Mutating a nanobody against Amycolatopsis immunity protein Imm1

Target, Imm1 (possibly a single domain of it): MLNAELFIDAAHEHRLRLLAERVVEQLRVAGFAVPATATEAGGVEVEVKKMRYAPGVFLHWYVHPSWIRQVVGHTIAGESDHPDTLRFGAVEAAMEEALVKVVQALGFTAHHHEYPDWSGWEVRDPAEEQETP

Starting nanobody: QVQLVESGGGLVQAGGSLRLSCGASGTGFFVYSMGWYRQASGKQRELVASIRRSGIAHYADSVKGRFTISRDNAKNTVYLQMNSLKPEDTAVYYCKAVVYTLFGRDNYWGQGTQVTVSS

Modelled complex:
Amino acid sequence: MLNAELFIDAAHEHRLRLLAERVVEQLRVAGFAVPATATEAGGVEVEVKKMRYAPGVFLHWYVHPSWIRQVVGHTIAGESDHPDTLRFGAVEAAMEEALVKVVQALGFTAHHHEYPDWSGWEVRDPAEEQETP
Amino acid sequence: QVQLVESGGGLVQAGGSLRLSCGASGTGFFVYSMGWYRQASGKQRELVASIRRSGIAHYADSVKGRFTISRDNAKNTVYLQMNSLKPEDTAVYYCKAVVYTLFGRDNYWGQGTQVTVSS
Repeated sequence: MLNAELFIDAAHEHRLRLLAERVVEQLRVAGFAVPATATEAGGVEVEVKKMRYAPGVFLHWYVHPSWIRQVVGHTIAGESDHPDTLRFGAVEAAMEEALVKVVQALGFTAHHHEYPDWSGWEVRDPAEEQETP
Repeated sequence: QVQLVESGGGLVQAGGSLRLSCGASGTGFFVYSMGWYRQASGKQRELVASIRRSGIAHYADSVKGRFTISRDNAKNTVYLQMNSLKPEDTAVYYCKAVVYTLFGRDNYWGQGTQVTVSS
């Protein structure tokens, strides 16, 4: 199978990477942490997906992994209603909502995608979107 | 290990209603989201609805306004209220849970429950 059948072409990938750079820059100016590896540090991940079936720039906000370990620990201890578990859920929801609202205020659009193996918020720049046949 | 137990499927006439439920059982996990996918004969499995622990929900366009997803966090149970059912809603409905464990985030699937909507 040729790479061209699995991945978008180089020009399309380049446009996505430029969009991602603008999104990262504007999110940082808006006060979000956008670290190199959000799954390890917490913060916002801005990911370029180049697979032909679902290409785009995608956003996700990650709670710091130490908090995940704490809430899982509560479930092991039979303490699923522990206040730390409730706080974790509330913070995660608030940050996702804030992320989406902020990218919209910055002039992007946000589109939720949910597939069997992954989900995320796709960000598009309407100024760069053009109808093509 | 997480196990998902689905119930509530069946045969119903067009315009009718069904309520699906799915409970997650086991230890050592924290549920991030739960939801429902469906697969009609000859088609790919598609999202119907999902709900985060927080209550944030997402719906496929084809079911918006007719289906409602909800959850009971204390029981790790998700519900899908399906109203105004149409023949095109006929499918096997699968429960999905996304969970955190000490080893990371993982997906779990139920065995599926058949929903058949007769015209």

The site has a helical face, where target I68, V71, V72, I76, T85, L86 and F88 offer mostly nonpolar surface and target E92 and E96 add negative charge. It continues onto a strand and loop spanning target H112 to D117. Numbering is sequential along each chain rather than by an antibody scheme, and residues not marked as the target's belong to the nanobody.

At the start, F30 and Y32 in CDR1 and Y100 and L102 in CDR3 rest on the helical face. In CDR2, R52 forms a salt bridge with target E96 and S50 hydrogen bonds to target E114. Framework residues Y37, L47 and W109 cover target E114 to P116. Every structure and outcome here is a computed prediction, and none is measured. Each variant is built on and compared with the reference, the best design so far.

With R52L+Y100F, predicted affinity falls. Leucine cannot keep the R52 salt bridge to target E96, whereas phenylalanine retains the ring that Y100 lays against target I68 and F88. The lost charge is the likelier cause, but the variant has no reliable modelled position in which to check this. The starting design remains the reference.

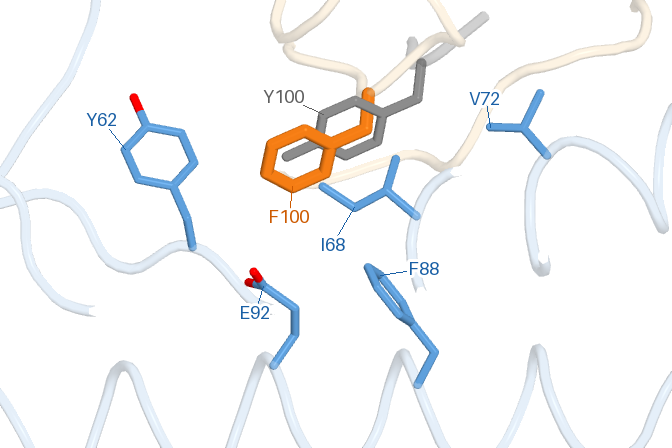
Y100F beside target I68, F88 and E92, with the old side chain gray, the new one orange and target residues blue. The close-ups each come from a single predicted structure, whose polar contacts are dashed; some don't hold up in repeat predictions, and the text doesn't count them.

Y32H+R53F strengthens the modelled interaction. H32 keeps contact with target E92 and adds a hydrogen bond to it. In CDR2, R53 only grazes target T85, while F53 settles against target T85 and L86, a surface that plausibly suits a ring better than a charge. Either mutation may account for the gain, which comes despite F29 losing its backbone hydrogen bond to target T75 and H58 leaving target W121. This variant becomes the reference.

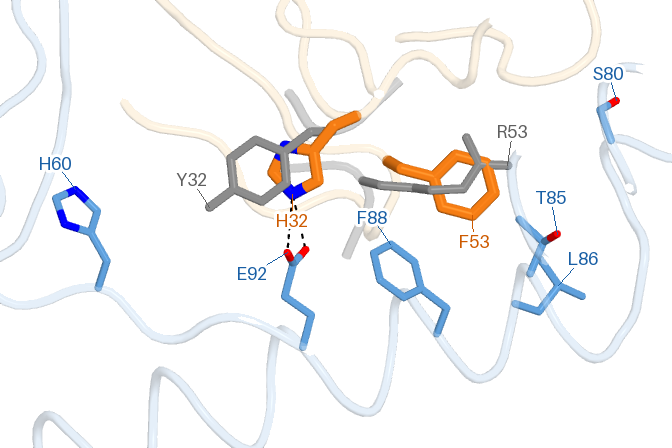
Y32H and R53F with target T85, L86 and E92.

F30E+H58Q+T101V has a strongly negative predicted effect, and no dependable complex emerges. F30 normally sits among target V71, V72, T85 and F88, where burying a carboxylate should be costly. The variant also removes the H58 ring from target H112 and alters T101, which only skims target I68 and V72, so the blame may be shared.

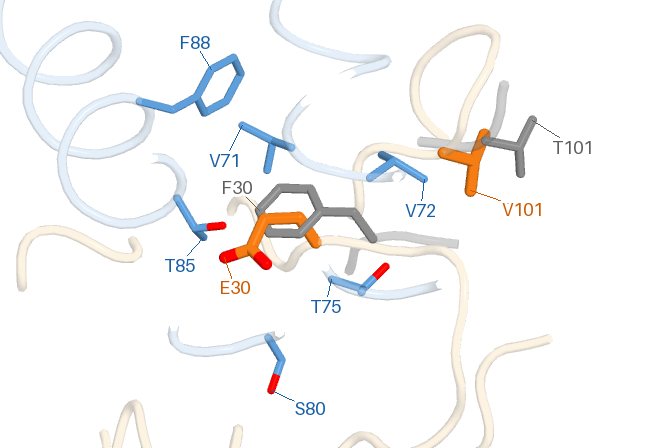
F30E and T101V with target V71, V72, T85 and F88.

For I56V+Y100R, the modelled interaction gets weaker. R100 keeps contact with target I68, reaches target Y62, hydrogen bonds to the backbone of target V63 and pairs with target E92. However, the shorter V56 in CDR2 lets go of target A93, S50 loses its bond to target E114, and F53 shifts from target T85 toward G89. The new polar contacts apparently do not repay these losses.

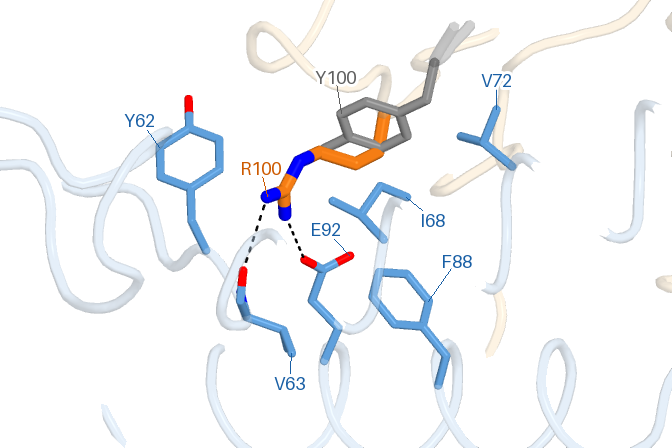
Y100R among target Y62, V63, I68 and E92.

F53V+Y100L+N107S sends predicted affinity sharply down. L100 still meets target I68 and adds target F88, but the small V53 gives up the close fit against target T85 and L86, and S107 in CDR3 loses a faint contact with target P116 and D117. The strand side loosens too: Y37 and S50 lose their hydrogen bonds, and W109 leaves target P116. Trimming these side chains may disturb how the whole nanobody sits.

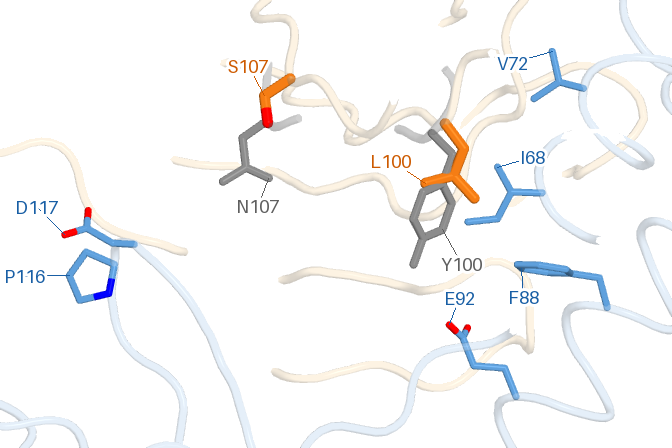
Y100L and N107S with target I68, F88, P116 and D117.

With F30D+R52H+F53Y, the modelled interaction is much weaker and the nanobody's placement is uncertain. Aspartate brings charge to the nonpolar patch around target V71 and F88. Histidine, short and mostly neutral, is a poor substitute for arginine opposite target E96, and tyrosine adds a hydroxyl near target T85 and L86. Any of these could contribute.

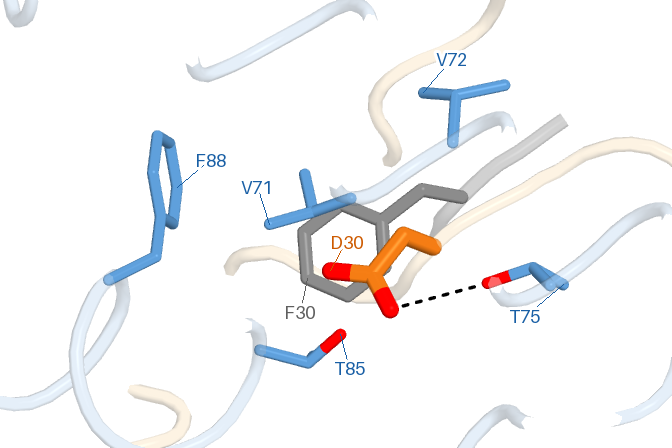
F30D against target V71, V72, T85 and F88.

Predicted affinity falls steeply for F30D+R52K+R105L, again without a trustworthy structure. Lysine preserves the charge facing target E96, and R105 in CDR3 has no stable contact to lose. Suspicion therefore rests on D30, in line with the earlier variants that put an acid there.

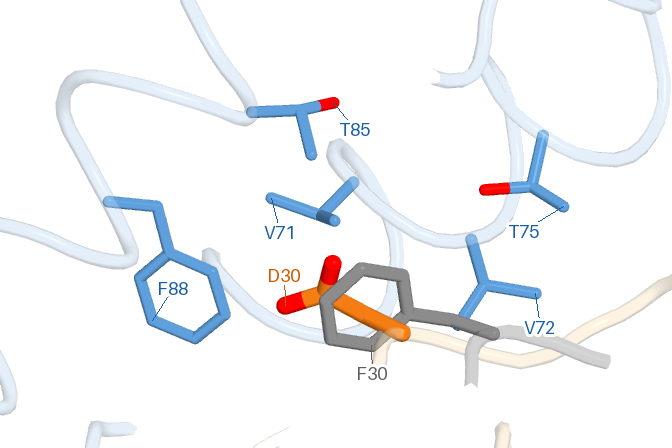
F30D with target V71, T75 and F88.

The predicted effect of G28P+S50V+F53Y is negative. P28 in CDR1 gains contact with target I76. V50 still touches target E114 but has no hydroxyl to bond with it, and Y53 trades contact with target L86 for a hydrogen bond to the backbone of target S80. A nonpolar group beside an acid and reduced cover for a leucine are both plausible costs.

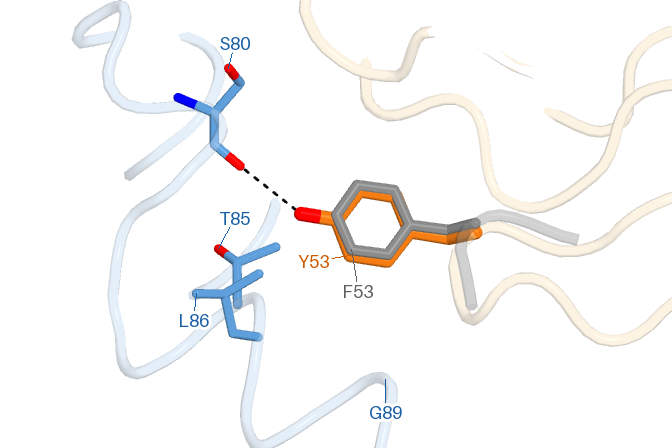
F53Y near target S80, T85 and L86.

F29Y+F30M leaves predicted affinity about level, and the reference stays. M30 holds target V71, T85 and F88, though not target V72, suggesting that a flexible hydrophobic chain can stand in for the ring. The backbones of G28 and Y29 bond to target T75. Y100 gains target F88 and takes over the hydrogen bond to target E92 from H32, while I56 leaves target A93. These shifts seem to cancel.

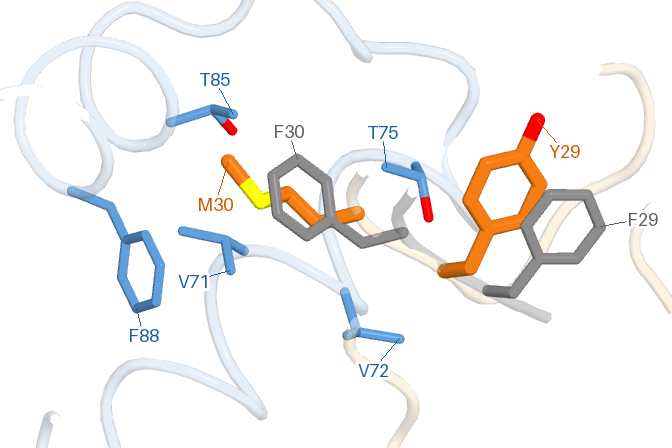
F29Y and F30M with target V71, T75, T85 and F88.

F30W+F53W+R105Y is also roughly neutral in the prediction and is not kept. W30 retains target V71 and F88, W53 retains target L86, and both reach target G89 while giving up target T85. Y105, like the arginine, finds no lasting partner. Larger aromatics appear to fit at 30 and 53 without a net benefit.

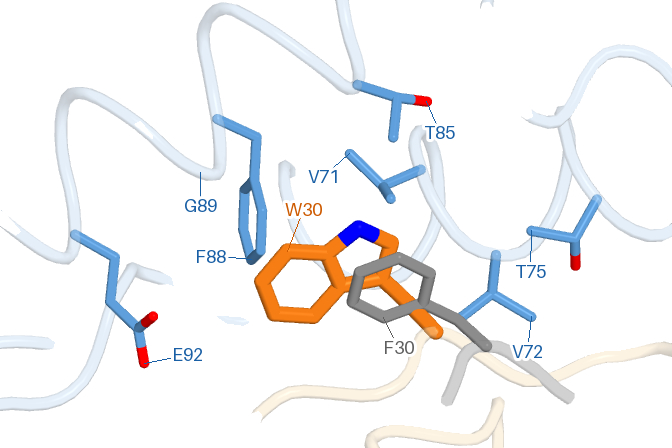
F30W among target V71, F88 and G89.

H32Y+Y100I weakens the modelled interaction. The restored Y32 hydrogen bonds to target E92, as histidine does, and also touches target F88. I100 meets target I68, as tyrosine does. The contacts do not explain the decline.

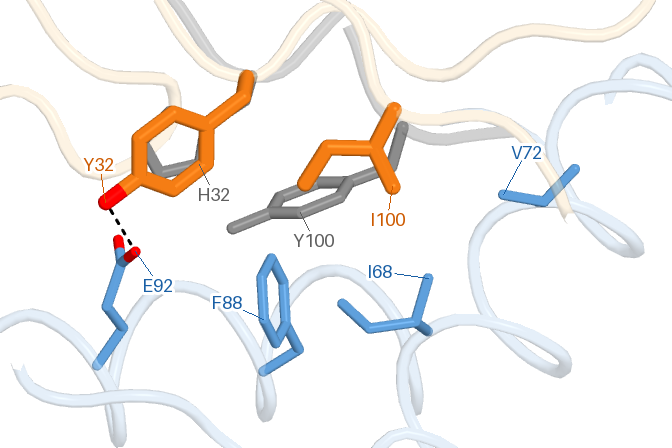
H32Y and Y100I with target I68, F88 and E92.

With G28T+Y100F+N107I, predicted affinity rises. F100 lies against target F88 as well as target I68, a nonpolar setting that may favor a ring without a hydroxyl. I107 turns a glancing contact into a closer one with target D117, and K96 in CDR3 gains a hydrogen bond to the backbone of target Y115. T28, like glycine, only brushes target V72 and I76. The credit cannot be divided, but the result suggests that R52L was the problem in the earlier pairing with Y100F. All three mutations enter the reference.

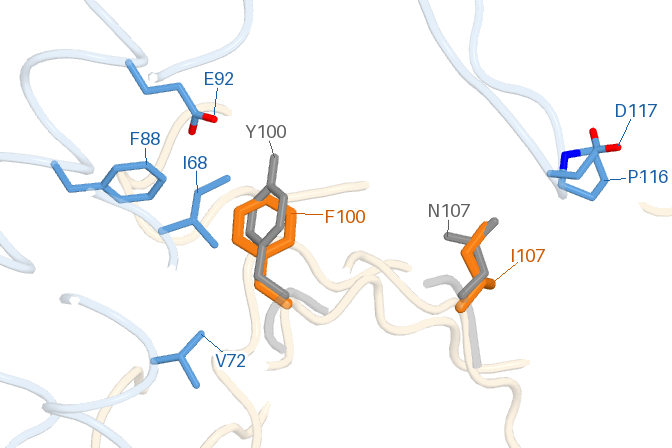
Y100F and N107I with target I68, F88, P116 and D117.

F29Y+R52K+S54G has a positive predicted effect. Y29 rests on target V72 and I76, where F29 had only a marginal contact with target T75. K52 keeps the salt bridge to target E96, and G54 eases away from target G89. Nearby, I56 now touches target E96, while H58 hydrogen bonds to it and regains target W121; F30 loses target V72. The smaller residues at 52 and 54 may let CDR2 settle around the acid. This variant is the new reference.

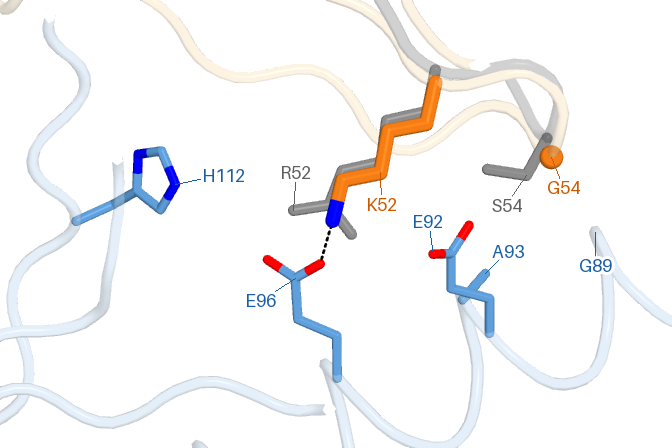
R52K and S54G near target G89, A93 and E96.

S50R+F53L+L102P produces a large drop in predicted affinity, with no credible docked arrangement. Arginine could complement target E114 in charge but may be too bulky for the serine's place. Leucine removes the ring lying on target T85 and L86. Proline replaces the side chain covering target V72 and I76 and may also bend CDR3.

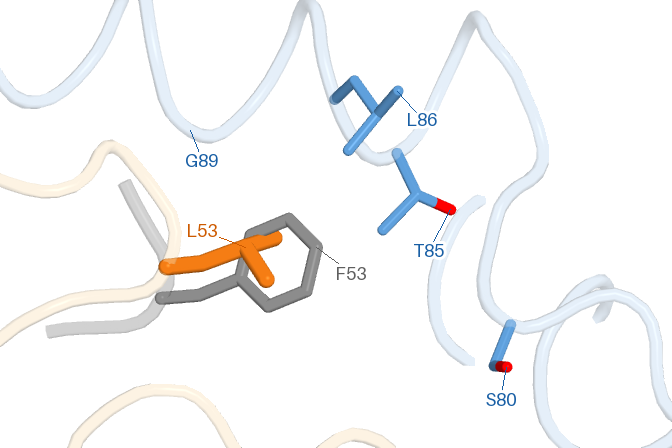
F53L beside target T85, L86 and G89.

The modelled interaction becomes far weaker with I56Y+F100R, and the complex cannot be placed with confidence. Tyrosine may crowd the spot where I56 meets target A93 and E96, while arginine brings charge to the nonpolar contact with target I68. Both variants carrying R100 fare poorly, though both also change I56.

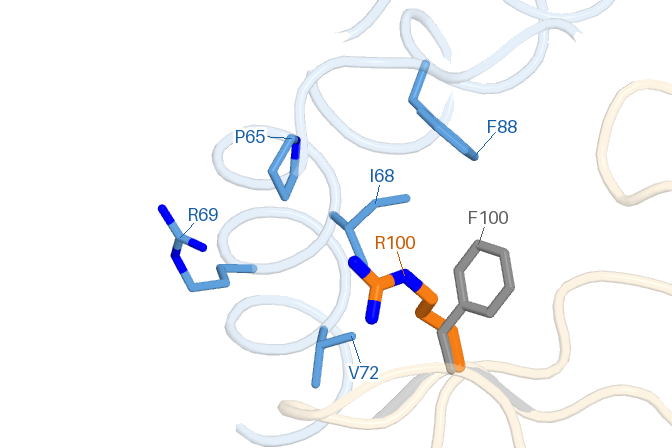
F100R, laid onto the earlier design's pose, with target I68, R69, V72 and F88.

S50M+F53I lowers predicted affinity. M50 touches target E114 without the serine's hydrogen bond, and I53 contacts target F88 in place of target T85 and L86. K96 gains a salt bridge to target E114 and F30 recovers target V72, but these seem not to compensate.

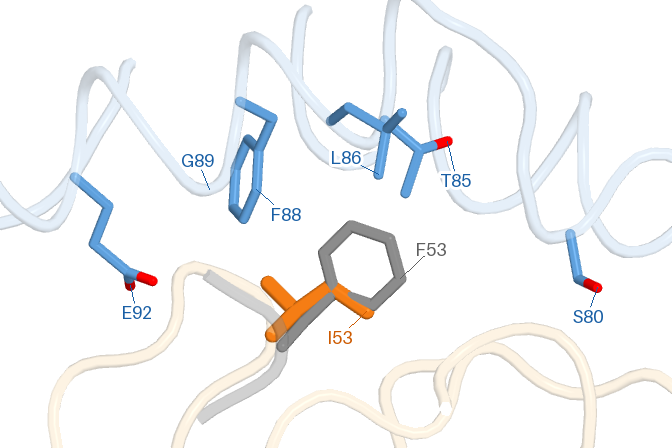
F53I with target T85, L86 and F88.

For S50D+F100Y+L102Y, the predicted effect is heavily negative. D50 loses the hydrogen bond to target E114 and only grazes target H112. Y100 keeps target I68, and Y102 adds target R69 and G73 to the leucine's contacts. Repulsion between D50 and target E114 is a reasonable explanation, although the broader contact of Y102 need not be favorable either.

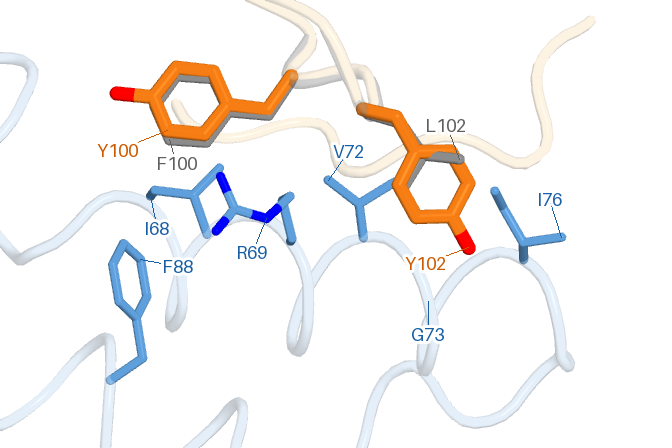
F100Y and L102Y with target I68, R69, V72 and I76.

The best design overall carries G28T+F29Y+Y32H+R52K+R53F+S54G+Y100F+N107I. Its predicted affinity is far above that of the start, and its interface is modelled with confidence.

Final nanobody: QVQLVESGGGLVQAGGSLRLSCGASGTTYFVHSMGWYRQASGKQRELVASIKFGGIAHYADSVKGRFTISRDNAKNTVYLQMNSLKPEDTAVYYCKAVVFTLFGRDIYWGQGTQVTVSS

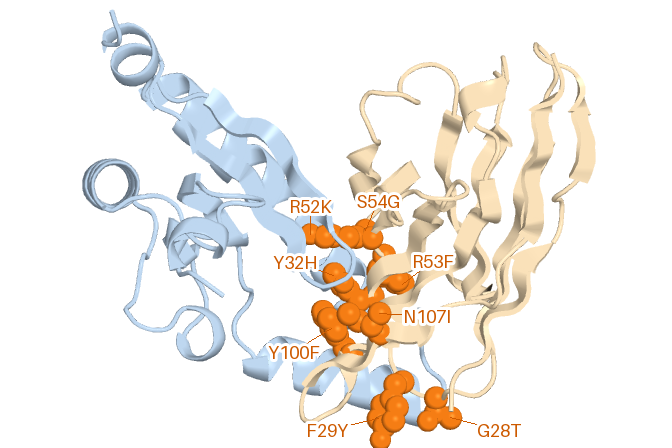
The whole final complex, with the target pale blue, the nanobody pale orange and side chains that differ from the start as orange spheres.

The predictions favor hydrophobic cover across the helical face: F30 on target V71, T85 and F88, F53 on target T85 and L86, F100 on target I68, and Y29 and L102 on target V72 and I76. Methionine or tryptophan appears tolerable at 30, as does tryptophan at 53.

They also favor a polar partner for each acid in the site: H32 for target E92, a small hydrogen-bonding serine at 50 for target E114, and lysine or arginine at 52 for target E96, supported by I56 and H58. On the strand and loop, Y37, L47, K96 and W109 hold target E114 to P116.

The predictions argue against acids at 30, loss of the positive charge at 52, replacement of S50 or L102, aliphatic residues or tyrosine at 53, and arginine or aliphatic residues at 100. Because the mutations come in groups, each preference is an inference. Overall, added contacts alone do not ensure a predicted gain, and the favored designs extend their nonpolar cover while keeping the polar links to the target's acids.